Reshaping a nanobody against a ubiquitin-like domain

The target was a ubiquitin-like domain-containing protein from the sordariomyceta fungi: MLIKVRTLTGKEIELDVEADNKIERVKEKVEEKEGIPPVQQRLIYGGKQMADDKLVQDYDLEPGATLHLVLALRGGI

The starting binder was a 119-residue nanobody: ELQLVESGGGLVQAGGSLTVSCAASGFTSGILVEGWSRQAPGKERELVAAIYNDGSTYYADTVKGRFTISRDNAKNTLYLQMNSLKPEDTAMYYCAKLVFRGGRDYDYWGQGTQVTVSG

In silico complex, binder last:
């Protein structure tokens, strides 16, 4: 399933994700393209931050859905 | 529709201080995150600072300790206080907001304000 990740700098990247991927894995795919460590990433969809231990299928994403990437000082420690 | 207007840019000497502002008009509820990005000539735009609806903040390593993001909800205005300015801080500074409205996420952008640091 193809989705988009849009940053607070206006950059947009396209990811191919599986319904059974954890959000943690989605953040790893973002790192592969952008070099941003997953612990610094906040992915936002539907007005809420996505949880690392949830699955793509848990968020009712449609093909072409846009996730918003923002950055955090306090990674997921 | 939410509109963002940056102001407060200008020419400043190295070591000086400057505050840039982002005034929001129109729809102003549902804000998830507000931030400042900058683009120097010939460079990619970079995220400088952000403040989230839970109060947490982000600062780029290059500005940490020198820049402070804040907001005034009564005035619908986002601020970036820039201290100890360096020539490397010269850039067009853009504000942006991520908003949840009508069941969808939207990002909104201003046109930018120029900050030039001489020296």
């Amino acid at each position: 399933m193809l989705i988009k990740v849009r940053t607070l700098t206006g950059k947009e990247i396209e990811l191919d994700v599986e319904a059974d991927n954890k959000i943690e894995r989605v953040k790893e795919k973002v790192e592969e393209k952008e070099g941003i460590p997953p612990v610094q990433q906040r992915l936002i969809y539907g007005g809420k931050q996505m949880a690392d231990d949830k699955l793509v299928q848990d968020y009712d994403l449609e093909p072409g859905a846009t996730l918003h990437l923002v950055l955090a000082l306090r990674g997921g420690i | 529709e939410l509109q963002l207007v940056e102001s407060g840019g200008g020419l400043v000497q190295a070591g000086g201080s400057l505050t840039v502002s982002c005034a929001a008009s129109g729809f102003t509820s549902g804000i998830l995150v507000e931030g400042w990005s900058r683009q120097a000539p010939g460079k990619e735009r970079e995220l400088v600072a952000a403040i989230y609806n839970d109060g947490s903040t982000y600062y780029a390593d290059t500005v940490k300790g020198r820049f402070t993001i804040s907001r005034d909800n009564a005035k619908n205005t986002l601020y970036l206080q820039m201290n100890s300015l360096k020539p490397e801080d010269t850039a067009m500074y853009y504000c942006a907001k991520l908003v949840f409205r009508g069941g969808r996420d939207y990002d909104y952008w201003g046109q930018g304000t120029q900050v030039t640091v001489s020296g």

The site covered the target's sheet around I44, H68 and V70, the loops bearing L8 and G47, and the stretch from L71 into the tail. This largely hydrophobic face was flanked by the positive charges of R6 and R42. Of the binder's variable loops, CDR2 lay against target R42 and L71 to L73, while CDR3 spanned target R6, H68 and the G46–G47 turn. Framework residues met the target's L8 loop.

Numbering is sequential along each chain and follows no antibody scheme. All structures and effects on binding were computed from a model's assessment of the interface, and none was measured. Each step modified the current lead, the best design up to that point.

The first swap was D105I in CDR3, where the aspartate hydrogen-bonded to the backbone of target G46 and G47 and rested against G46 and H68. With D105I, the modelled complex seemed far more loosely bound. No reliable placement of the binder emerged. Isoleucine's side chain cannot accept hydrogen bonds, so the swap probably removed an anchor on the turn.

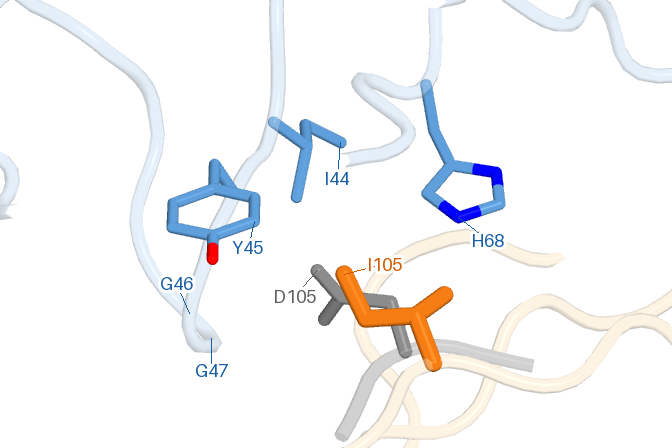
Binder swap D105I beside target I44, Y45, G46, G47 and H68, with the old side chain gray, the new one orange and target residues blue. Each close-up shows one of several predicted models, with close polar atoms joined by dashes; the text goes by what most predictions agree on, which may be fewer bonds.

S56V/Y58T changed a serine that hydrogen-bonded to target R42 and a tyrosine that lay along target L71, A72 and L73. The variant was predicted to bind about as strongly as the current lead and was set aside. V56 only grazed R42, binder D54 lost its salt bridge to R42, and binder Y52 lost its bond to L71. T58 hydrogen-bonded to the backbone of L71 and A72, which may have compensated.

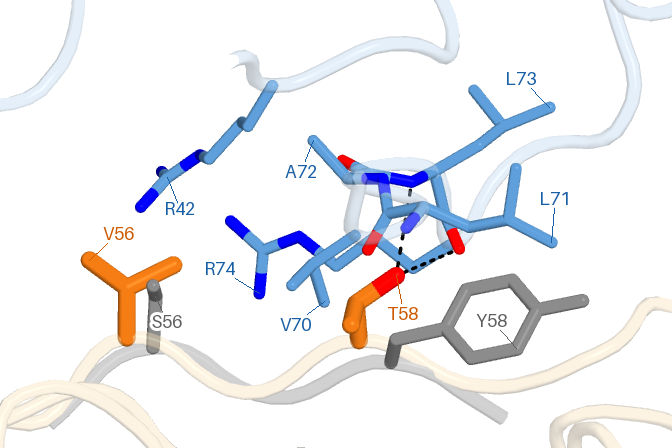
S56V/Y58T near target R42 and V70 to R74.

Y58N/R101G replaced the same tyrosine and a CDR3 arginine with no lasting target contact. Compared with the current lead, this binder showed essentially no change in computed affinity and was not kept. N58 touched target A72 and bonded to the L71 backbone. That perhaps offset the loss of polar links from binder S37 to target L8, and from binder D54 and S56 to target R42.

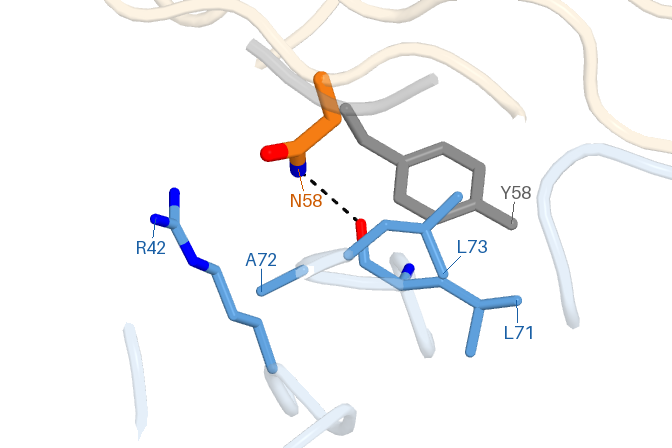
Y58N near target R42, L71, A72 and L73.

T57I/Y58N again replaced the tyrosine, along with a threonine that skimmed target L73. The binder was expected to engage the target much as before, so the starting design stayed. N58 repeated its contacts with target L71 and A72, and I57 made no steady contact. A backbone hydrogen bond could apparently stand in for some of the ring's packing.

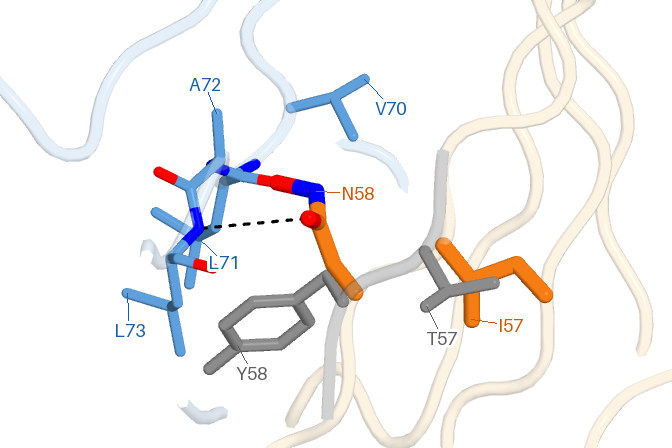
T57I/Y58N beside target V70 to L73.

F100L/D105N altered two residues at the target's G46–G47 turn, the phenylalanine covering it and the aspartate bonded to it. According to the model, the pair likely diminished binding, and it was dropped. The binding geometry was too uncertain to assign contacts. Losing the ring, the charge or both could have loosened the hold on the turn.

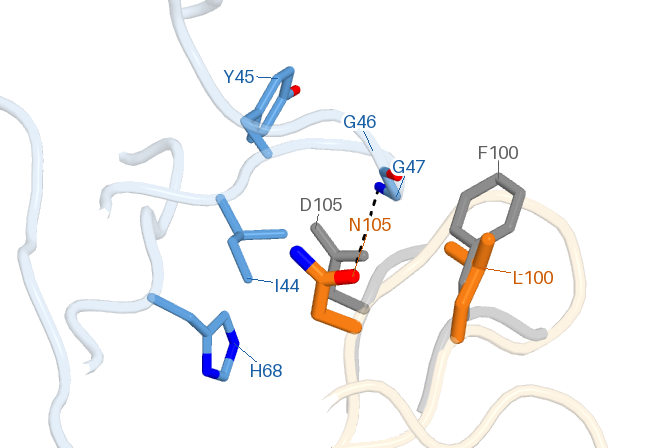
F100L/D105N beside target I44 to G47 and H68.

L98I/D105Y changed that aspartate together with a leucine seated against target I44 and H68. With these swaps, the predicted complex seemed far more loosely bound, and the current lead stood. Again no dependable arrangement was found. Tyrosine may have been too bulky for the turn, though isoleucine's different branching could also have disturbed the fit.

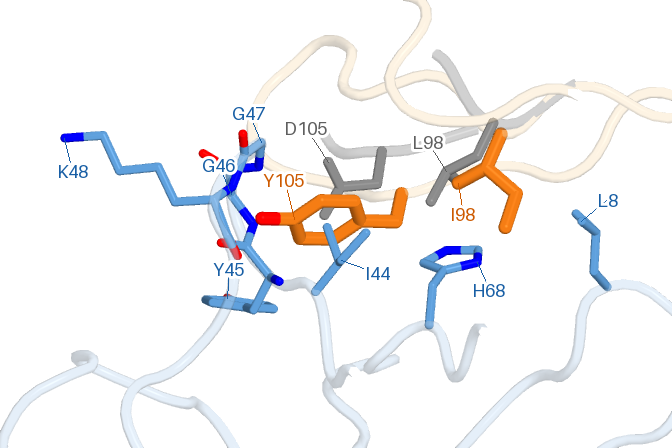
L98I/D105Y laid onto the earlier design's pose, near target L8, I44 to K48 and H68.

Y52F/N53D lay in CDR2. Y52 leaned on target R42 and V70 and hydrogen-bonded to the L71 backbone, while N53 had no regular partner on the target. The variant was predicted to bind more strongly and became the current lead. F52 kept the packing without the hydrogen bond, and D53 made no steady contact, so the contacts did not explain the gain. Extra negative charge in the loop facing R42 may have helped, but the two effects were not separated.

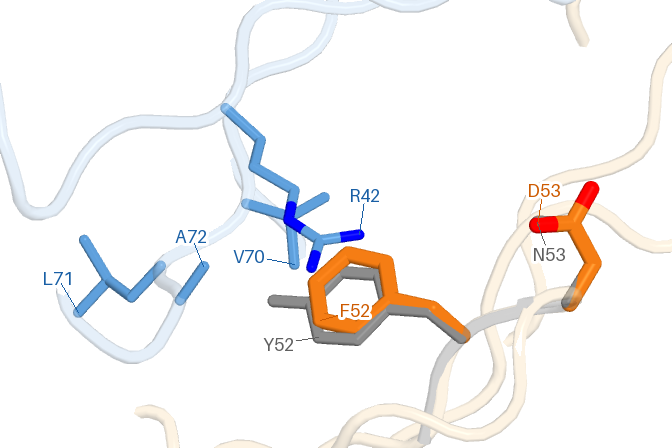
Y52F/N53D near target R42, V70, L71 and A72.

G30N/D105N replaced a CDR1 glycine with no stable target contact and the aspartate at the turn, which now also touched target Y45. Relative to the current lead, the binder showed a loss of predicted affinity and was discarded. N30 stayed uninvolved, while N105 bonded to the backbone of target I44 and G47. Binder L47 slipped from target L8, and binder D107 from target H68. Both variants containing D105N had fared worse, suggesting that the charge mattered, although neither isolated it.

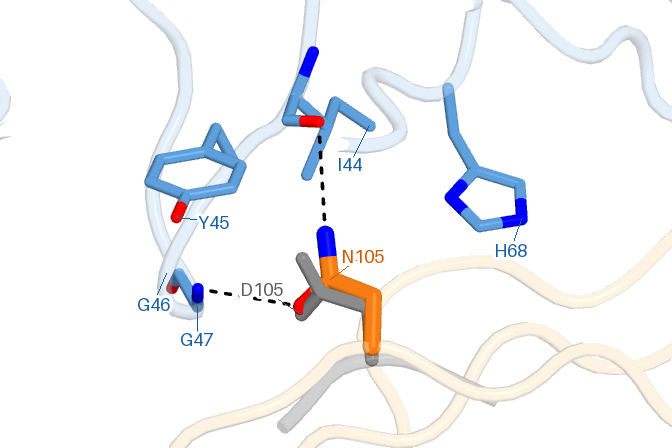
D105N beside target I44 to G47 and H68.

Y58D/D105E replaced the tyrosine lying against target L71 and A72 and lengthened the acid at the turn. The pair compromised computed affinity and was not kept. E105 retained the bonds to target G46 and G47, and D58 formed a salt bridge with target R42 and a bond to the L73 backbone. However, binder S37, S56 and D107 lost links to target L8, R42 and H68, respectively. Glutamate's extra reach may have displaced the binder, or D58 may have competed for R42.

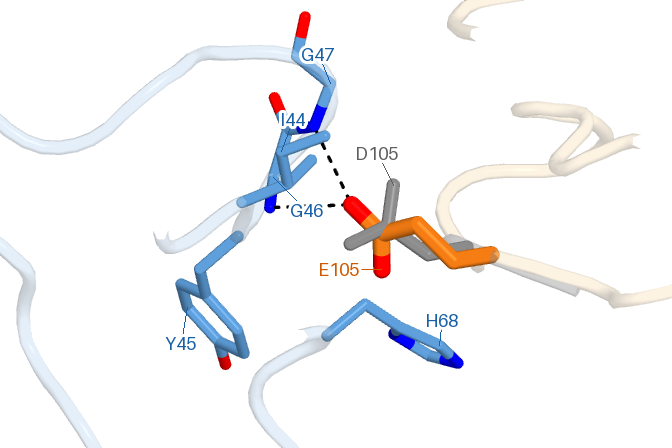
D105E beside target I44 to G47 and H68.

S29F/T57I changed a CDR1 serine with no consistent target contact and the threonine that brushed target L73. The binder was now expected to bind less readily, and the swaps were dropped. F29 found no steady partner and I57 still only brushed L73, leaving the decline unexplained by contacts.

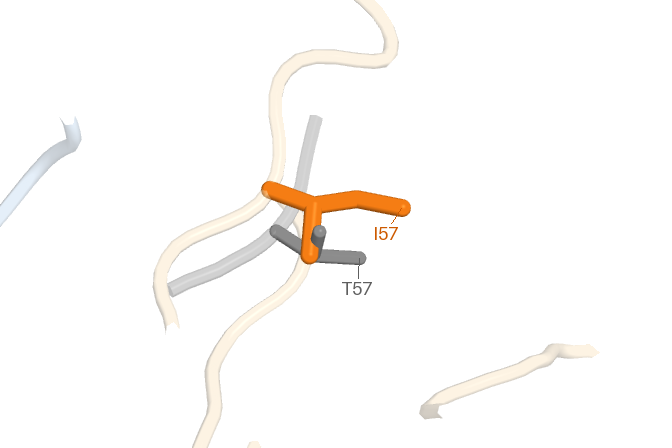
T57I, with no target residue close enough to be drawn.

E34M/F52H replaced a glutamate that made no steady target contact and the phenylalanine resting on target R42 and V70. By the model's account, the pair likely enhanced binding, and this variant became the current lead. H52 kept that packing, reached target A72, and hydrogen-bonded to R42 and the L71 backbone. The backbone of binder T57 now paired with that of target L73, although binder V33 and S37 lost contacts with target L8. Histidine's compact, polar ring plausibly suited a spot offering both packing and hydrogen bonds.

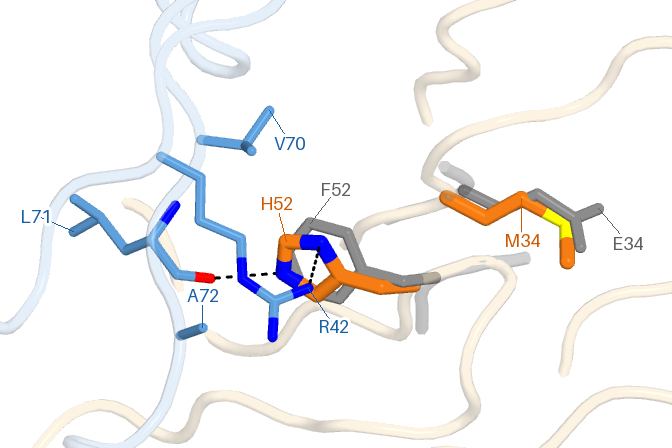
E34M/F52H with target R42, V70, L71 and A72.

R104G/D107A removed an arginine lacking a regular target partner and an aspartate that formed a salt bridge with target R6 and touched H68. With both swaps, the modelled complex seemed about as tightly bound, and the current lead was retained. Neither new residue held a contact, which suggested that the R6 salt bridge contributed little. Exposed ion pairs often gain little over interacting with water.

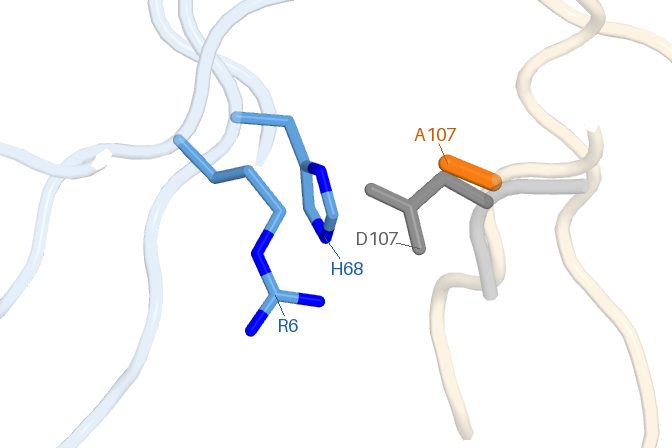
D107A near target R6 and H68.

H52F, made alone, returned phenylalanine to the position where histidine engaged target R42 and V70 to A72. This variant was predicted to bind less strongly than the current lead, so H52 stayed. F52 touched only R42 and V70, and the backbone bond between binder T57 and target L73 vanished. Renewed packing of binder V33 against target L8, and of binder D105 against target Y45, did not make up the difference. Because M34 was unchanged, this step isolated an advantage for histidine, probably arising from its hydrogen bonds and the backbone pairing it allowed.

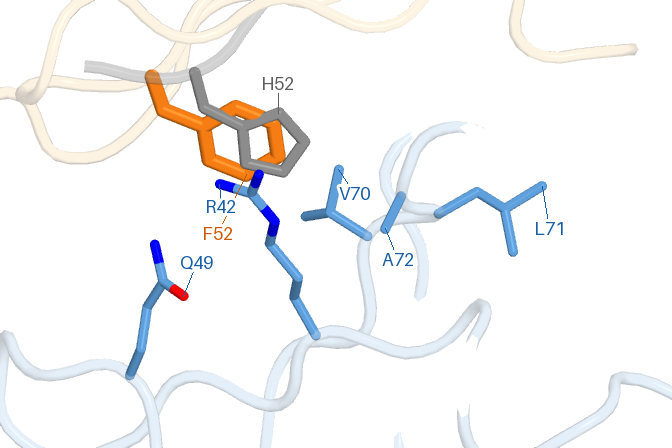
H52F near target R42, Q49 and V70 to A72.

Y58T/F100W shrank the residue against target L71 and A72 and enlarged the ring over target G46 and G47. Against the current lead, the binder showed a large loss of predicted affinity and was rejected. Both new residues kept those neighbours, T58 bonded to the L71 backbone, and binder S56 reached target I77. Yet binder D54 and S56 lost their polar links to target R42, and binder H52 left A72. Since Y58T had been tolerated earlier, tryptophan's bulk was the likelier cause, though the background had changed since then.

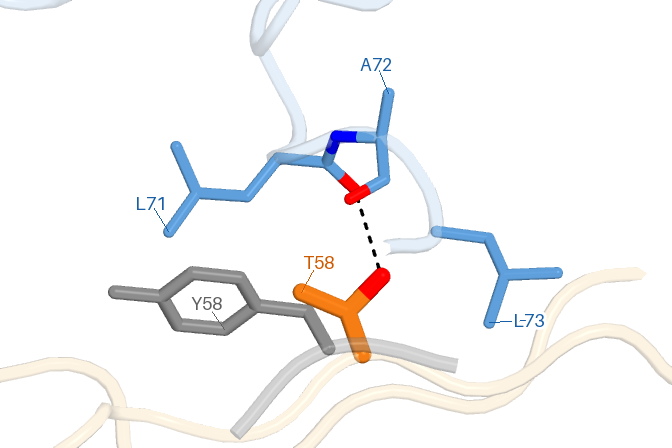
Y58T beside target L71, A72 and L73.

T57L changed the threonine whose backbone hydrogen-bonded to that of target L73. The binder was now expected to bind more readily and became the current lead. L57 made the same backbone bond, so its contacts gave no clear reason. Leucine, which branches farther from the backbone than threonine or isoleucine, may have fitted more comfortably beside the tail.

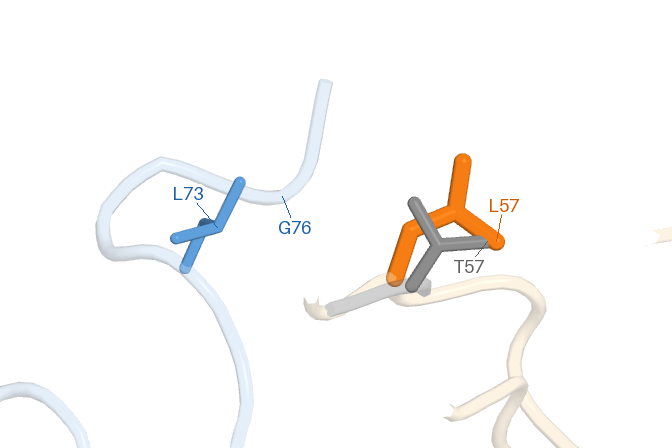
T57L near target L73 and G76.

V99I enlarged a CDR3 valine with no persistent target contact. The model indicated that the swap likely had no real effect on binding, and it was not adopted. I99 also stayed out of the interface, which probably explained the tolerance. Binder W109 traded packing against target T9 for a bond to the L8 backbone, and binder Y58 lost touch with target A72.

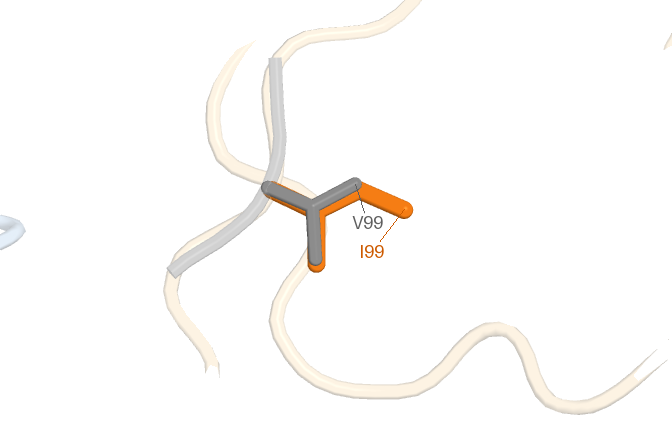
V99I, with no target residue close enough to be drawn.

The best design overall carried E34M/Y52H/N53D/T57L. It was predicted to bind far better than the start, with moderate confidence in the modelled interface.

Its sequence was: ELQLVESGGGLVQAGGSLTVSCAASGFTSGILVMGWSRQAPGKERELVAAIHDDGSLYYADTVKGRFTISRDNAKNTLYLQMNSLKPEDTAMYYCAKLVFRGGRDYDYWGQGTQVTVSG

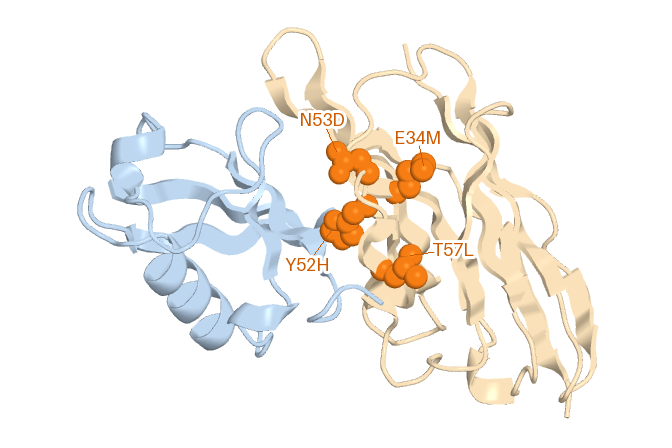
The whole final complex, with the target pale blue, the binder pale orange and the side chains that differ from the start as orange spheres.

Taken together, the predictions favored a short, acidic side chain at binder position 105, bonded to the backbone of the target's G46–G47 turn. Every variant replacing D105 fared worse, and those with isoleucine or tyrosine far worse. Binder L98 and F100 supplied the neighbouring hydrophobic cover and were safest left alone, although they were only changed in paired swaps. Framework R45, L47 and W109 held the target's L8 loop and were never varied.

Toward the target's tail, the predictions favored histidine over phenylalanine at binder position 52 and leucine at 57, with D54 and S56 engaging target R42. Binder M34 and D53 were carried along without separate evidence of benefit. Binder position 58 accepted small polar residues in some combinations, and the salt bridge from D107 appeared dispensable. The changes to avoid were altering the charge or length of D105, removing the polar ring at 52 and, probably, adding bulk at 100.